# Reading a nanobody interface on a Toprim domain protein

The surface this nanobody covers combines an exposed stretch of helix with neighbouring loops, offering aromatic rings, acidic side chains and open backbone. It belongs to a Toprim domain-containing protein from Aneurinibacillus, and the sequence shown may be just one domain.

Target: MIVNKVIIVEGKTDKKRLEKIIAEPVEIICTHGTLSSKKLEDIYHQAGDADIYIFVDEDSSGRKLRSQLRNEFPNAYHLYTRRSYTEIARTPYEYLAKILWDAHIEINKTVIL

Starting nanobody: QVQLQESGGGLVQAGGSLRLSCAASGRTLILGGMGWFRQAPGKEREFVATITLSSGTTYYTDSVKGRFTISRDNAKNTVYLQMNSLKPDDTAVYYCAARPVGSRRVTDENMYNYWGQGTQVTVSS

The two are predicted to dock like this:
């Protein structure tokens, strides 16, 4: 499978929710809260020239992680949920689909209906 | 965090060959690709060639296809540009440039965060 897009998320719940919506090959990588040197090396090897999308929660820990990821992947795209939802896990599927669609990621509309 | 050092420029007659080298140092693990841009007097800097460091995949501007070959030596953190069948139109300052991992628009100079100081290539007729 050829993968041209990588999404970096915090946890497995985030990954599972996005997997239900996305309708193209995307590698979704969980940081599990922190960026170790080993995790970064794994991402470097997996991503190559792929588009990288950083999609983490809008709480204090998510903003800290986003800042670290911005330093490591300066050309990455950044996706944000609404502050009122705060977490990807609490963001309605319809709104997650809008975020992904606006970022030119193909979505599975039948899952949302 | 990444420094690039070019070498190999010079004066050559049309039809001749040159090999440019670019050695990377510093935090090279963050690099996804390395390549070459050139700027002729009075012209905009233009993409020449790039290589993806993990895969060895290469990309070339049309005017150099079949004449230029980019290659890598990952053990030395070095890329090379072999330039054959040189023409006076190839005269320019050649810049080595590096792009971080996740830089999909590989021919777009805005994806390249690290640059060398340039090396002059002059092709006389």
């Amino acid at each position: 499978m050829i993968v041209n897009k990588v999404i970096i998320v915090e946890g497995k719940t985030d990954k599972k929710r996005l997997e239900k919506i996305i309708a193209e090959p995307v590698e979704i990588i969980c940081t599990h809260g922190t960026l170790s040197s080993k995790k970064l090396e794994d991402i470097y090897h997996q991503a190559g020239d792929a588009d990288i999308y950083i999609f983490v929660d809008e709480d204090s820990s998510g903003r800290k992680l986003r800042s670290q990821l911005r330093n490591e992947f300066p050309n990455a795209y950044h996706l944000y949920t609404r502050r009122s939802y705060t977490e990807i896990a609490r963001t309605p599927y319809e709104y997650l689909a809008k975020i992904l669609w606006d970022a030119h990621i193909e979505i599975n509309k039948t899952v949302i209906l | 965090q990444v420094q690039l050092q070019e070498s190999g420029g010079g004066l050559v007659q049309a039809g001749g060959s040159l090999r440019l080298s670019c050695a990377a140092s510093g935090r090279t693990l963050i690099l996804g690709g390395m390549g070459w841009f050139r700027q002729a007097p009075g012209k905009e800097r233009e993409f020449v060639a790039t290589i993806t460091l993990s895969s060895g995949t290469t990309y070339y501007t049309d005017s150099v296809k079949g004449r230029f070959t980019i290659s890598r030596d990952n053990a030395k953190n070095t890329v090379y540009l072999q330039m054959n069948s040189l023409k006076p139109d190839d005269t320019a300052v050649y810049y080595c440039a590096a792009r971080p991992v996740g830089s999909r628009r590989v021919t777009d100079e805005n994806m390249y965060n690290y640059w060398g100081q340039g090396t002059q290539v002059t092709v006389s007729s």

All structures and changes in binding here come from computation, not experiment. Numbering runs sequentially along each chain, with no antibody scheme. Every swap is in the binder's CDR loops, and each trial is compared with the current lead, the best design so far.

## CDR1 and the helix around target Tyr44

Q: Trial 1 makes the swap L29P in CDR1. What does a proline do here?

A: The design ranks better and becomes the current lead. Binder Leu29 rests against target Glu41 and Tyr44, whereas Pro29 meets target Glu72 and Pro74. Binder Ile30 gains target Leu40 and binder Ser54 reaches Tyr44, although binder Arg27 loses its salt bridge and Gly102 a backbone hydrogen bond. Proline restricts the backbone and may reseat the loop favorably.

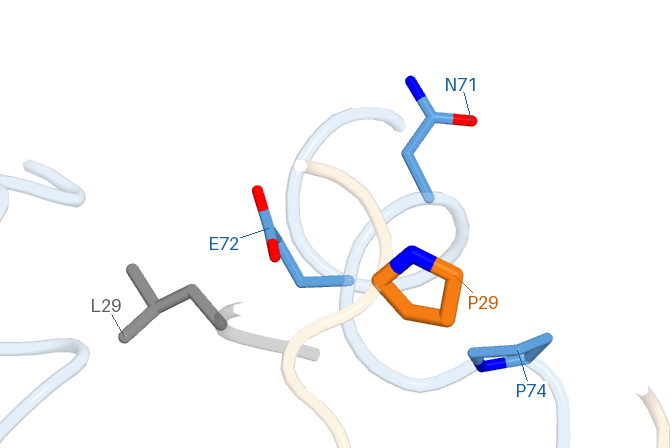
L29P near target Asn71, Glu72 and Pro74, with the old binder laid onto the new pose, the old side chain gray, the new orange and target residues blue. Dashes in these pictures mark polar contacts in a single prediction; some don't hold up in repeat predictions, and the text doesn't count them.

Q: Trial 2 tries I30R next door. How does a positive charge fare?

A: It ranks about the same, so the lead keeps Ile30. Arginine still lies against target Tyr44, but exchanges contact with Leu40 for a salt bridge to Glu41. The gain and loss may cancel.

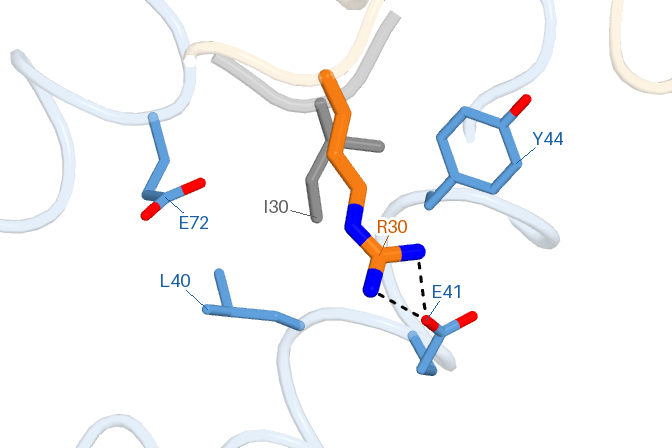
I30R beside target Leu40, Glu41, Tyr44 and Glu72.

## CDR2 and CDR3 across the helix and loops

Q: Trial 3 combines S54G in CDR2 with G102R and V106N in CDR3. What follows?

A: The variant scores far below the lead, with no reliable pose. In the lead, binder Ser54 touches target Tyr44, Val106 leans on target Asp49, and Gly102 grazes target Ala50, Asp51, Ile52 and Asn75. Arginine might not fit the glycine's space, but no swap is isolated.

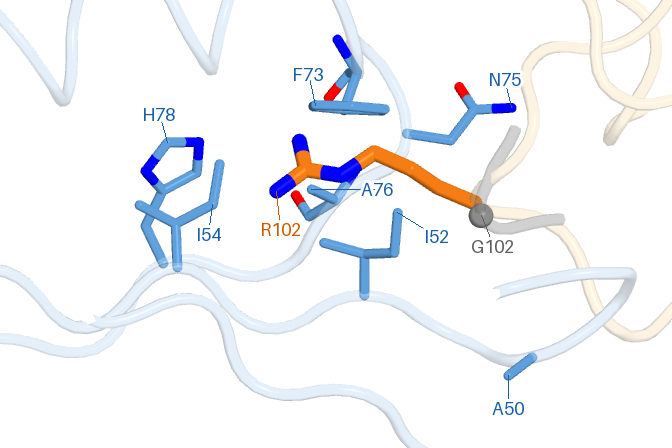
G102R laid onto the earlier pose, near target Ala50, Ile52, Phe73 and Asn75.

Q: What about trial 4, with R99H, R104Q and Y114I in CDR3?

A: It ranks far worse, and its placement is uncertain. The lead's Arg99 forms a salt bridge with target Asp49, its Arg104 hydrogen-bonds to target Asn4, Asp49 and Asp51, and its Tyr114 only brushes target Pro74. Removing positive charge near acidic residues could be costly, though any of the swaps may contribute.

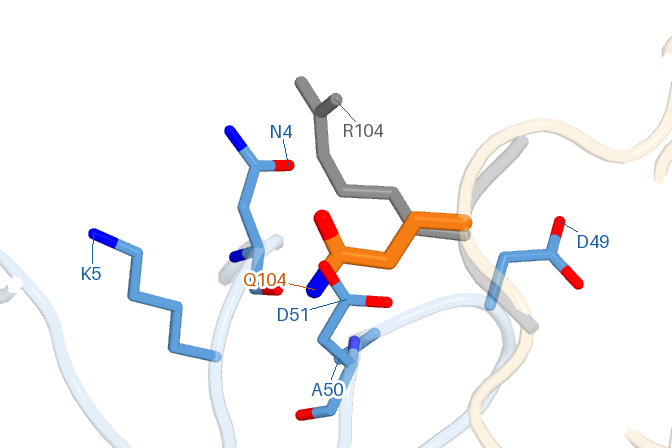
R104Q laid onto the earlier pose, near target Asn4, Asp49, Ala50 and Asp51.

Q: Trial 5 brings S54F, V101N and N113Y together. Which way does the prediction move?

A: Computed binding goes down sharply, leaving no dependable pose. In the lead, binder Val101 sits against target Tyr44 and Phe73, a setting that probably suits a nonpolar group better than asparagine. Bulky rings also replace binder Ser54, beside Tyr44, and Asn113, which hydrogen-bonds to target Asn75, so the cause stays open.

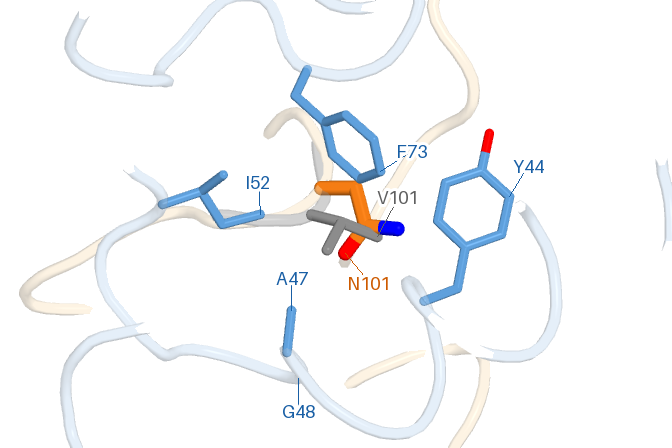
V101N among target Tyr44, Ala47, Ile52 and Phe73.

Q: How do S54N, S103E and R104N fare in trial 6?

A: They rank worse, and the nanobody adopts a different pose. Binder residue 54 leaves target Tyr44 for target Trp101 and His104. Binder Glu103 lacks serine's hydrogen bond to target Asn75 and merely skims His78 and Tyr80, while binder Asn104 holds no lasting contact. The more negative CDR3 may suit the original acidic site poorly.

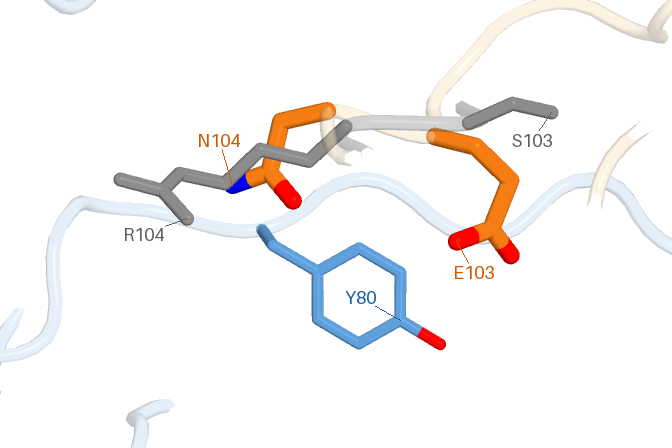
R104N and S103E near target Tyr80, with the old binder laid onto the new pose.

## Target Tyr44 and the stretch from Glu72 to Tyr77

Q: Trial 7 joins I30R with S54K and M111L, one swap in each CDR. What is the result?

A: The trio is expected to enhance affinity and is carried forward. Binder Arg30 now lies on target Tyr44 and Phe73 and forms a salt bridge with Glu72. Lys54 leaves Tyr44 to hydrogen-bond with the backbone of target His45, and Leu111 adds packing to the existing backbone bond with target Asn75.

Elsewhere, binder Leu31, Pro100 and Ser103 gain hydrogen bonds to target Tyr44, Asn75 and Tyr77 respectively, while binder Thr52, Arg99 and Arg104 lose links to target Asp49. Since I30R alone made little difference, the gain seems to need one or both of its companions.

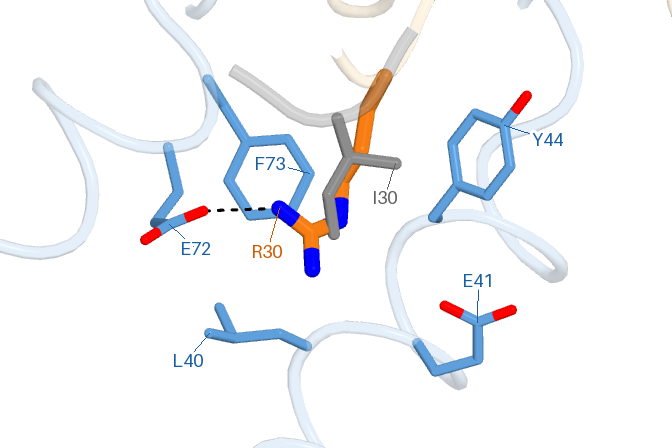
I30R with target Leu40, Glu41, Tyr44, Glu72 and Phe73.

Q: Trial 8 tests S103E by itself in CDR3. How does it compare?

A: It scores far below the current lead and has no trustworthy pose. Binder Ser103 both touches and hydrogen-bonds to target Tyr77. Glutamate is longer and brings negative charge near target Asp51, and either feature could disturb the fit.

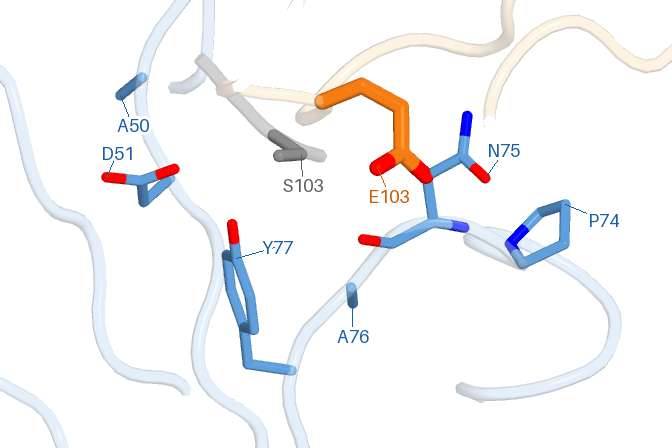
S103E laid onto the earlier pose, near target Asp51, Asn75 and Tyr77.

Q: Trial 9 puts an uncharged residue there, S103M. What happens?

A: Computed binding drops steeply. Binder Met103 gives up target Tyr77 for contact with Asn75 and a backbone bond to Ala50. Binder Arg30 loses target Phe73, and Pro100 and Leu111 each loosen their hold on Asn75. Charge alone therefore seems unlikely to explain this position's sensitivity.

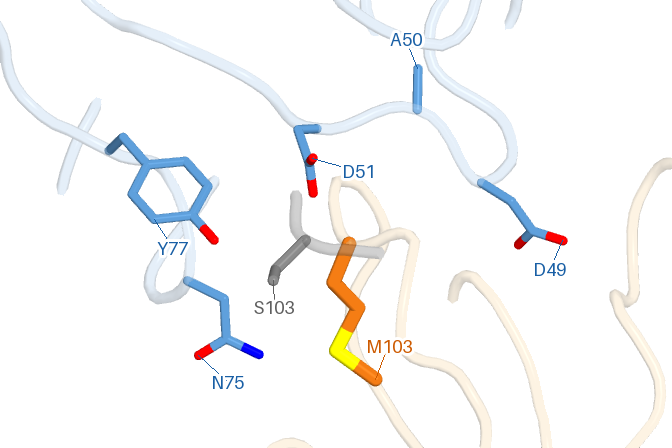
S103M near target Ala50, Asp51, Asn75 and Tyr77.

Q: Trial 10 reverses a CDR1 charge with R30E. What is the effect?

A: The swap is expected to reduce affinity greatly, and no pose is convincing. Glutamate replaces an arginine that pairs with target Glu72 and covers Tyr44 and Phe73. Because neutral isoleucine served about as well as arginine earlier, repulsion from target Glu41 and Glu72 is a plausible cause.

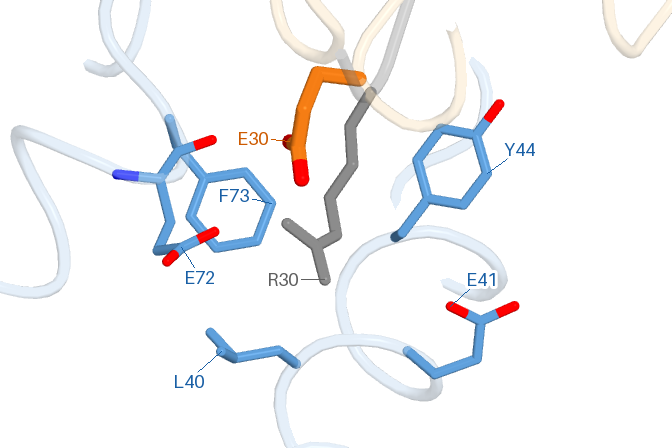
R30E laid onto the earlier pose, near target Glu41, Tyr44, Glu72 and Phe73.

Q: Trial 11 exchanges isomers in CDR3 with L111I. Does it matter?

A: The design ranks far worse. Binder Ile111 keeps leucine's contacts with target Asn75, so these do not explain the fall. Elsewhere, links to target Asp49 return, but binder Arg30 loses target Phe73, and Pro100 and Ser103 lose their hydrogen bonds to Asn75 and Tyr77. Isoleucine branches closer to the backbone, which may shift the loop.

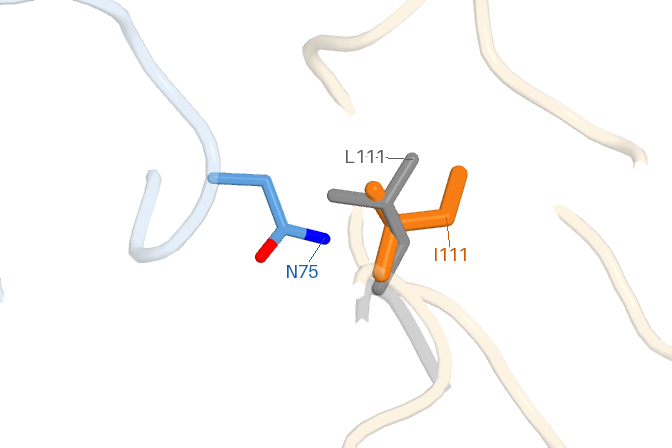
L111I beside target Asn75.

Q: What does S103P do in trial 12?

A: It scores far below the lead. Binder Pro103 touches target Asn75 and Tyr77 but cannot supply serine's hydrogen bond. Despite a few new contacts, binder Gly102 and Pro100 lose backbone bonds to target Ile52 and Asn75, and Arg30 leaves target Phe73. Together, the swaps at 103 suggest a need for serine's small hydroxyl-bearing side chain.

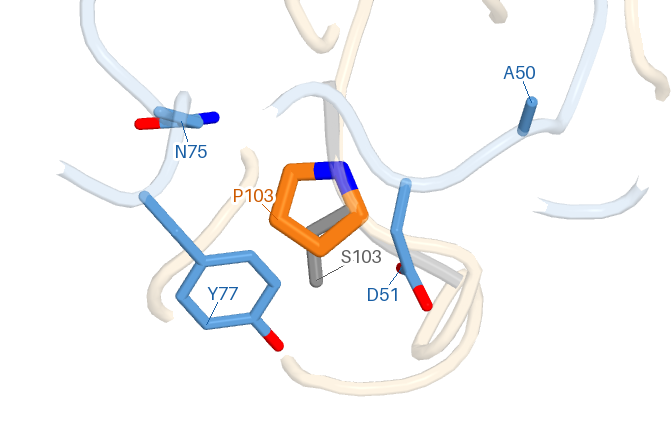
S103P near target Ala50, Asp51, Asn75 and Tyr77.

## The rim around target Pro74

Q: Trial 13 pairs L53W in CDR2 with N113L in CDR3. How does the pair rank?

A: Computed binding goes up, and both swaps enter the lead. Binder Leu53 has no steady target contact, and Trp53 only grazes target Tyr44. Binder Leu113 settles onto target Pro74, which asparagine hardly reached. That nonpolar contact is a reasonable explanation, but neither swap is tested alone.

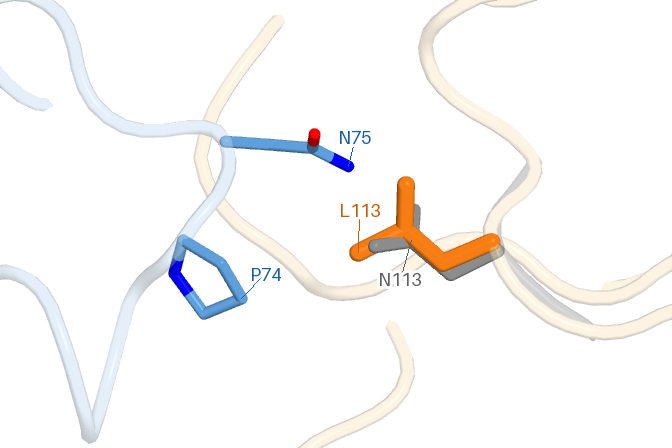
N113L beside target Pro74 and Asn75.

Q: Trial 14 makes P100N and R105K in CDR3. What comes of them?

A: The variant ranks far worse and cannot be placed with confidence. The lead's Pro100 nestles against target Pro74 and Asn75, with a backbone bond to the latter, and its Arg105 hydrogen-bonds to target Tyr77. Losing proline's rigidity, arginine's reach or both could be responsible.

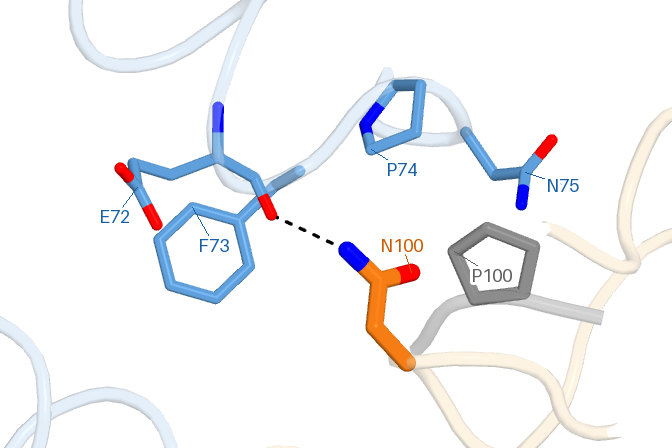
P100N near target Glu72, Phe73, Pro74 and Asn75.

Q: Trial 15 combines L31V in CDR1 with the reversion L113N. Where does it land?

A: It scores below the lead. Binder Val31 retains the backbone bond to target Tyr44, while Asn113 only skims target Pro74 and Asn75. This fits a benefit from leucine on Pro74, although the valine may also cost something.

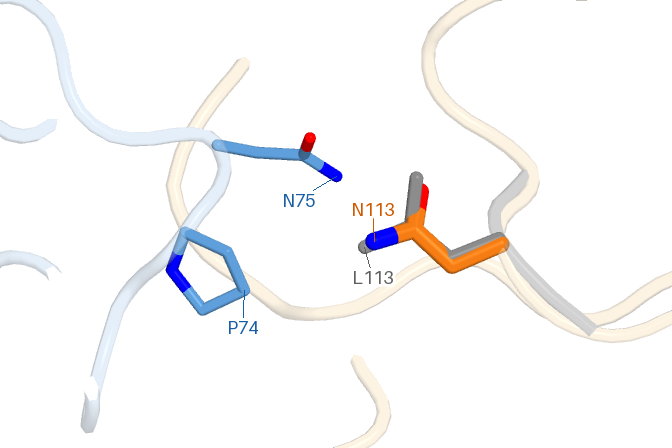
L113N beside target Pro74 and Asn75.

Q: Trial 16 tries R99Y in CDR3. What changes?

A: The ranking is essentially unchanged, and the lead keeps Arg99. Both side chains just brush target Asn75. Binder Arg99 lost its salt bridge in trial 7, so tyrosine probably has little to disrupt.

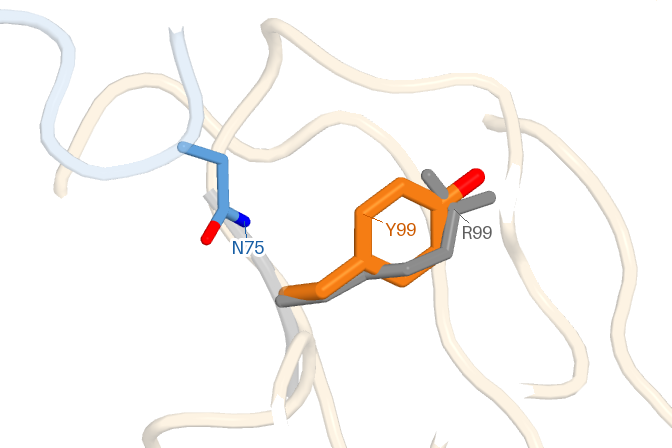
R99Y beside target Asn75.

## What this surface wants

The best design comes from trial 13 and carries L29P, I30R, L53W, S54K, M111L and N113L. It ranks far better than the start, with a confidently predicted interface.

Final nanobody: QVQLQESGGGLVQAGGSLRLSCAASGRTPRLGGMGWFRQAPGKEREFVATITWKSGTTYYTDSVKGRFTISRDNAKNTVYLQMNSLKPDDTAVYYCAARPVGSRRVTDENLYLYWGQGTQVTVSS

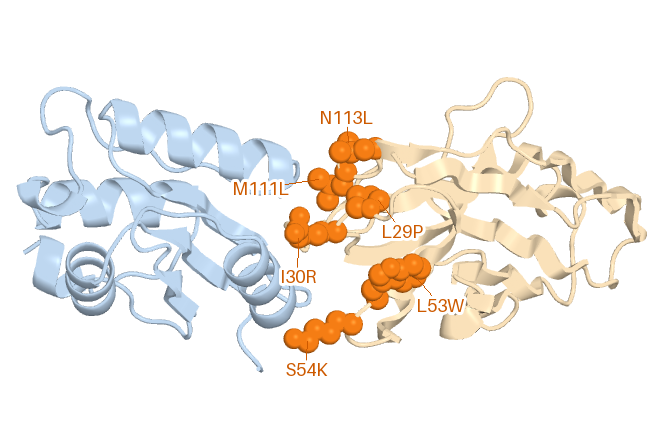
The final complex, with the target pale blue, the binder pale orange and side chains that differ from the start as orange spheres.

The predictions favor covering target Tyr44 and Phe73, here with binder Val101 and Arg30, whose charge also complements target Glu41 and Glu72. Proline is preferred over leucine at binder position 29. In CDR2, Lys54 reaches the backbone of target His45, while Thr52 and Ser55 hydrogen-bond to target Asp49.

Along the target's Pro74 to Tyr77 stretch, the predictions favor leucine at binder position 111 and serine at 103. Support for binder Pro100, Gly102, Arg104, Arg105 and Leu113 rests on their contacts and on combined swaps, so it is less direct. Together they pack on target Pro74 and hydrogen-bond to Asn4, Asp51, Ile52, Asn75 and Tyr77. Binder position 99 accepts arginine or tyrosine.

The clearest things to avoid, by these predictions, are glutamate at binder position 30, isoleucine at 111, and glutamate, methionine or proline at 103.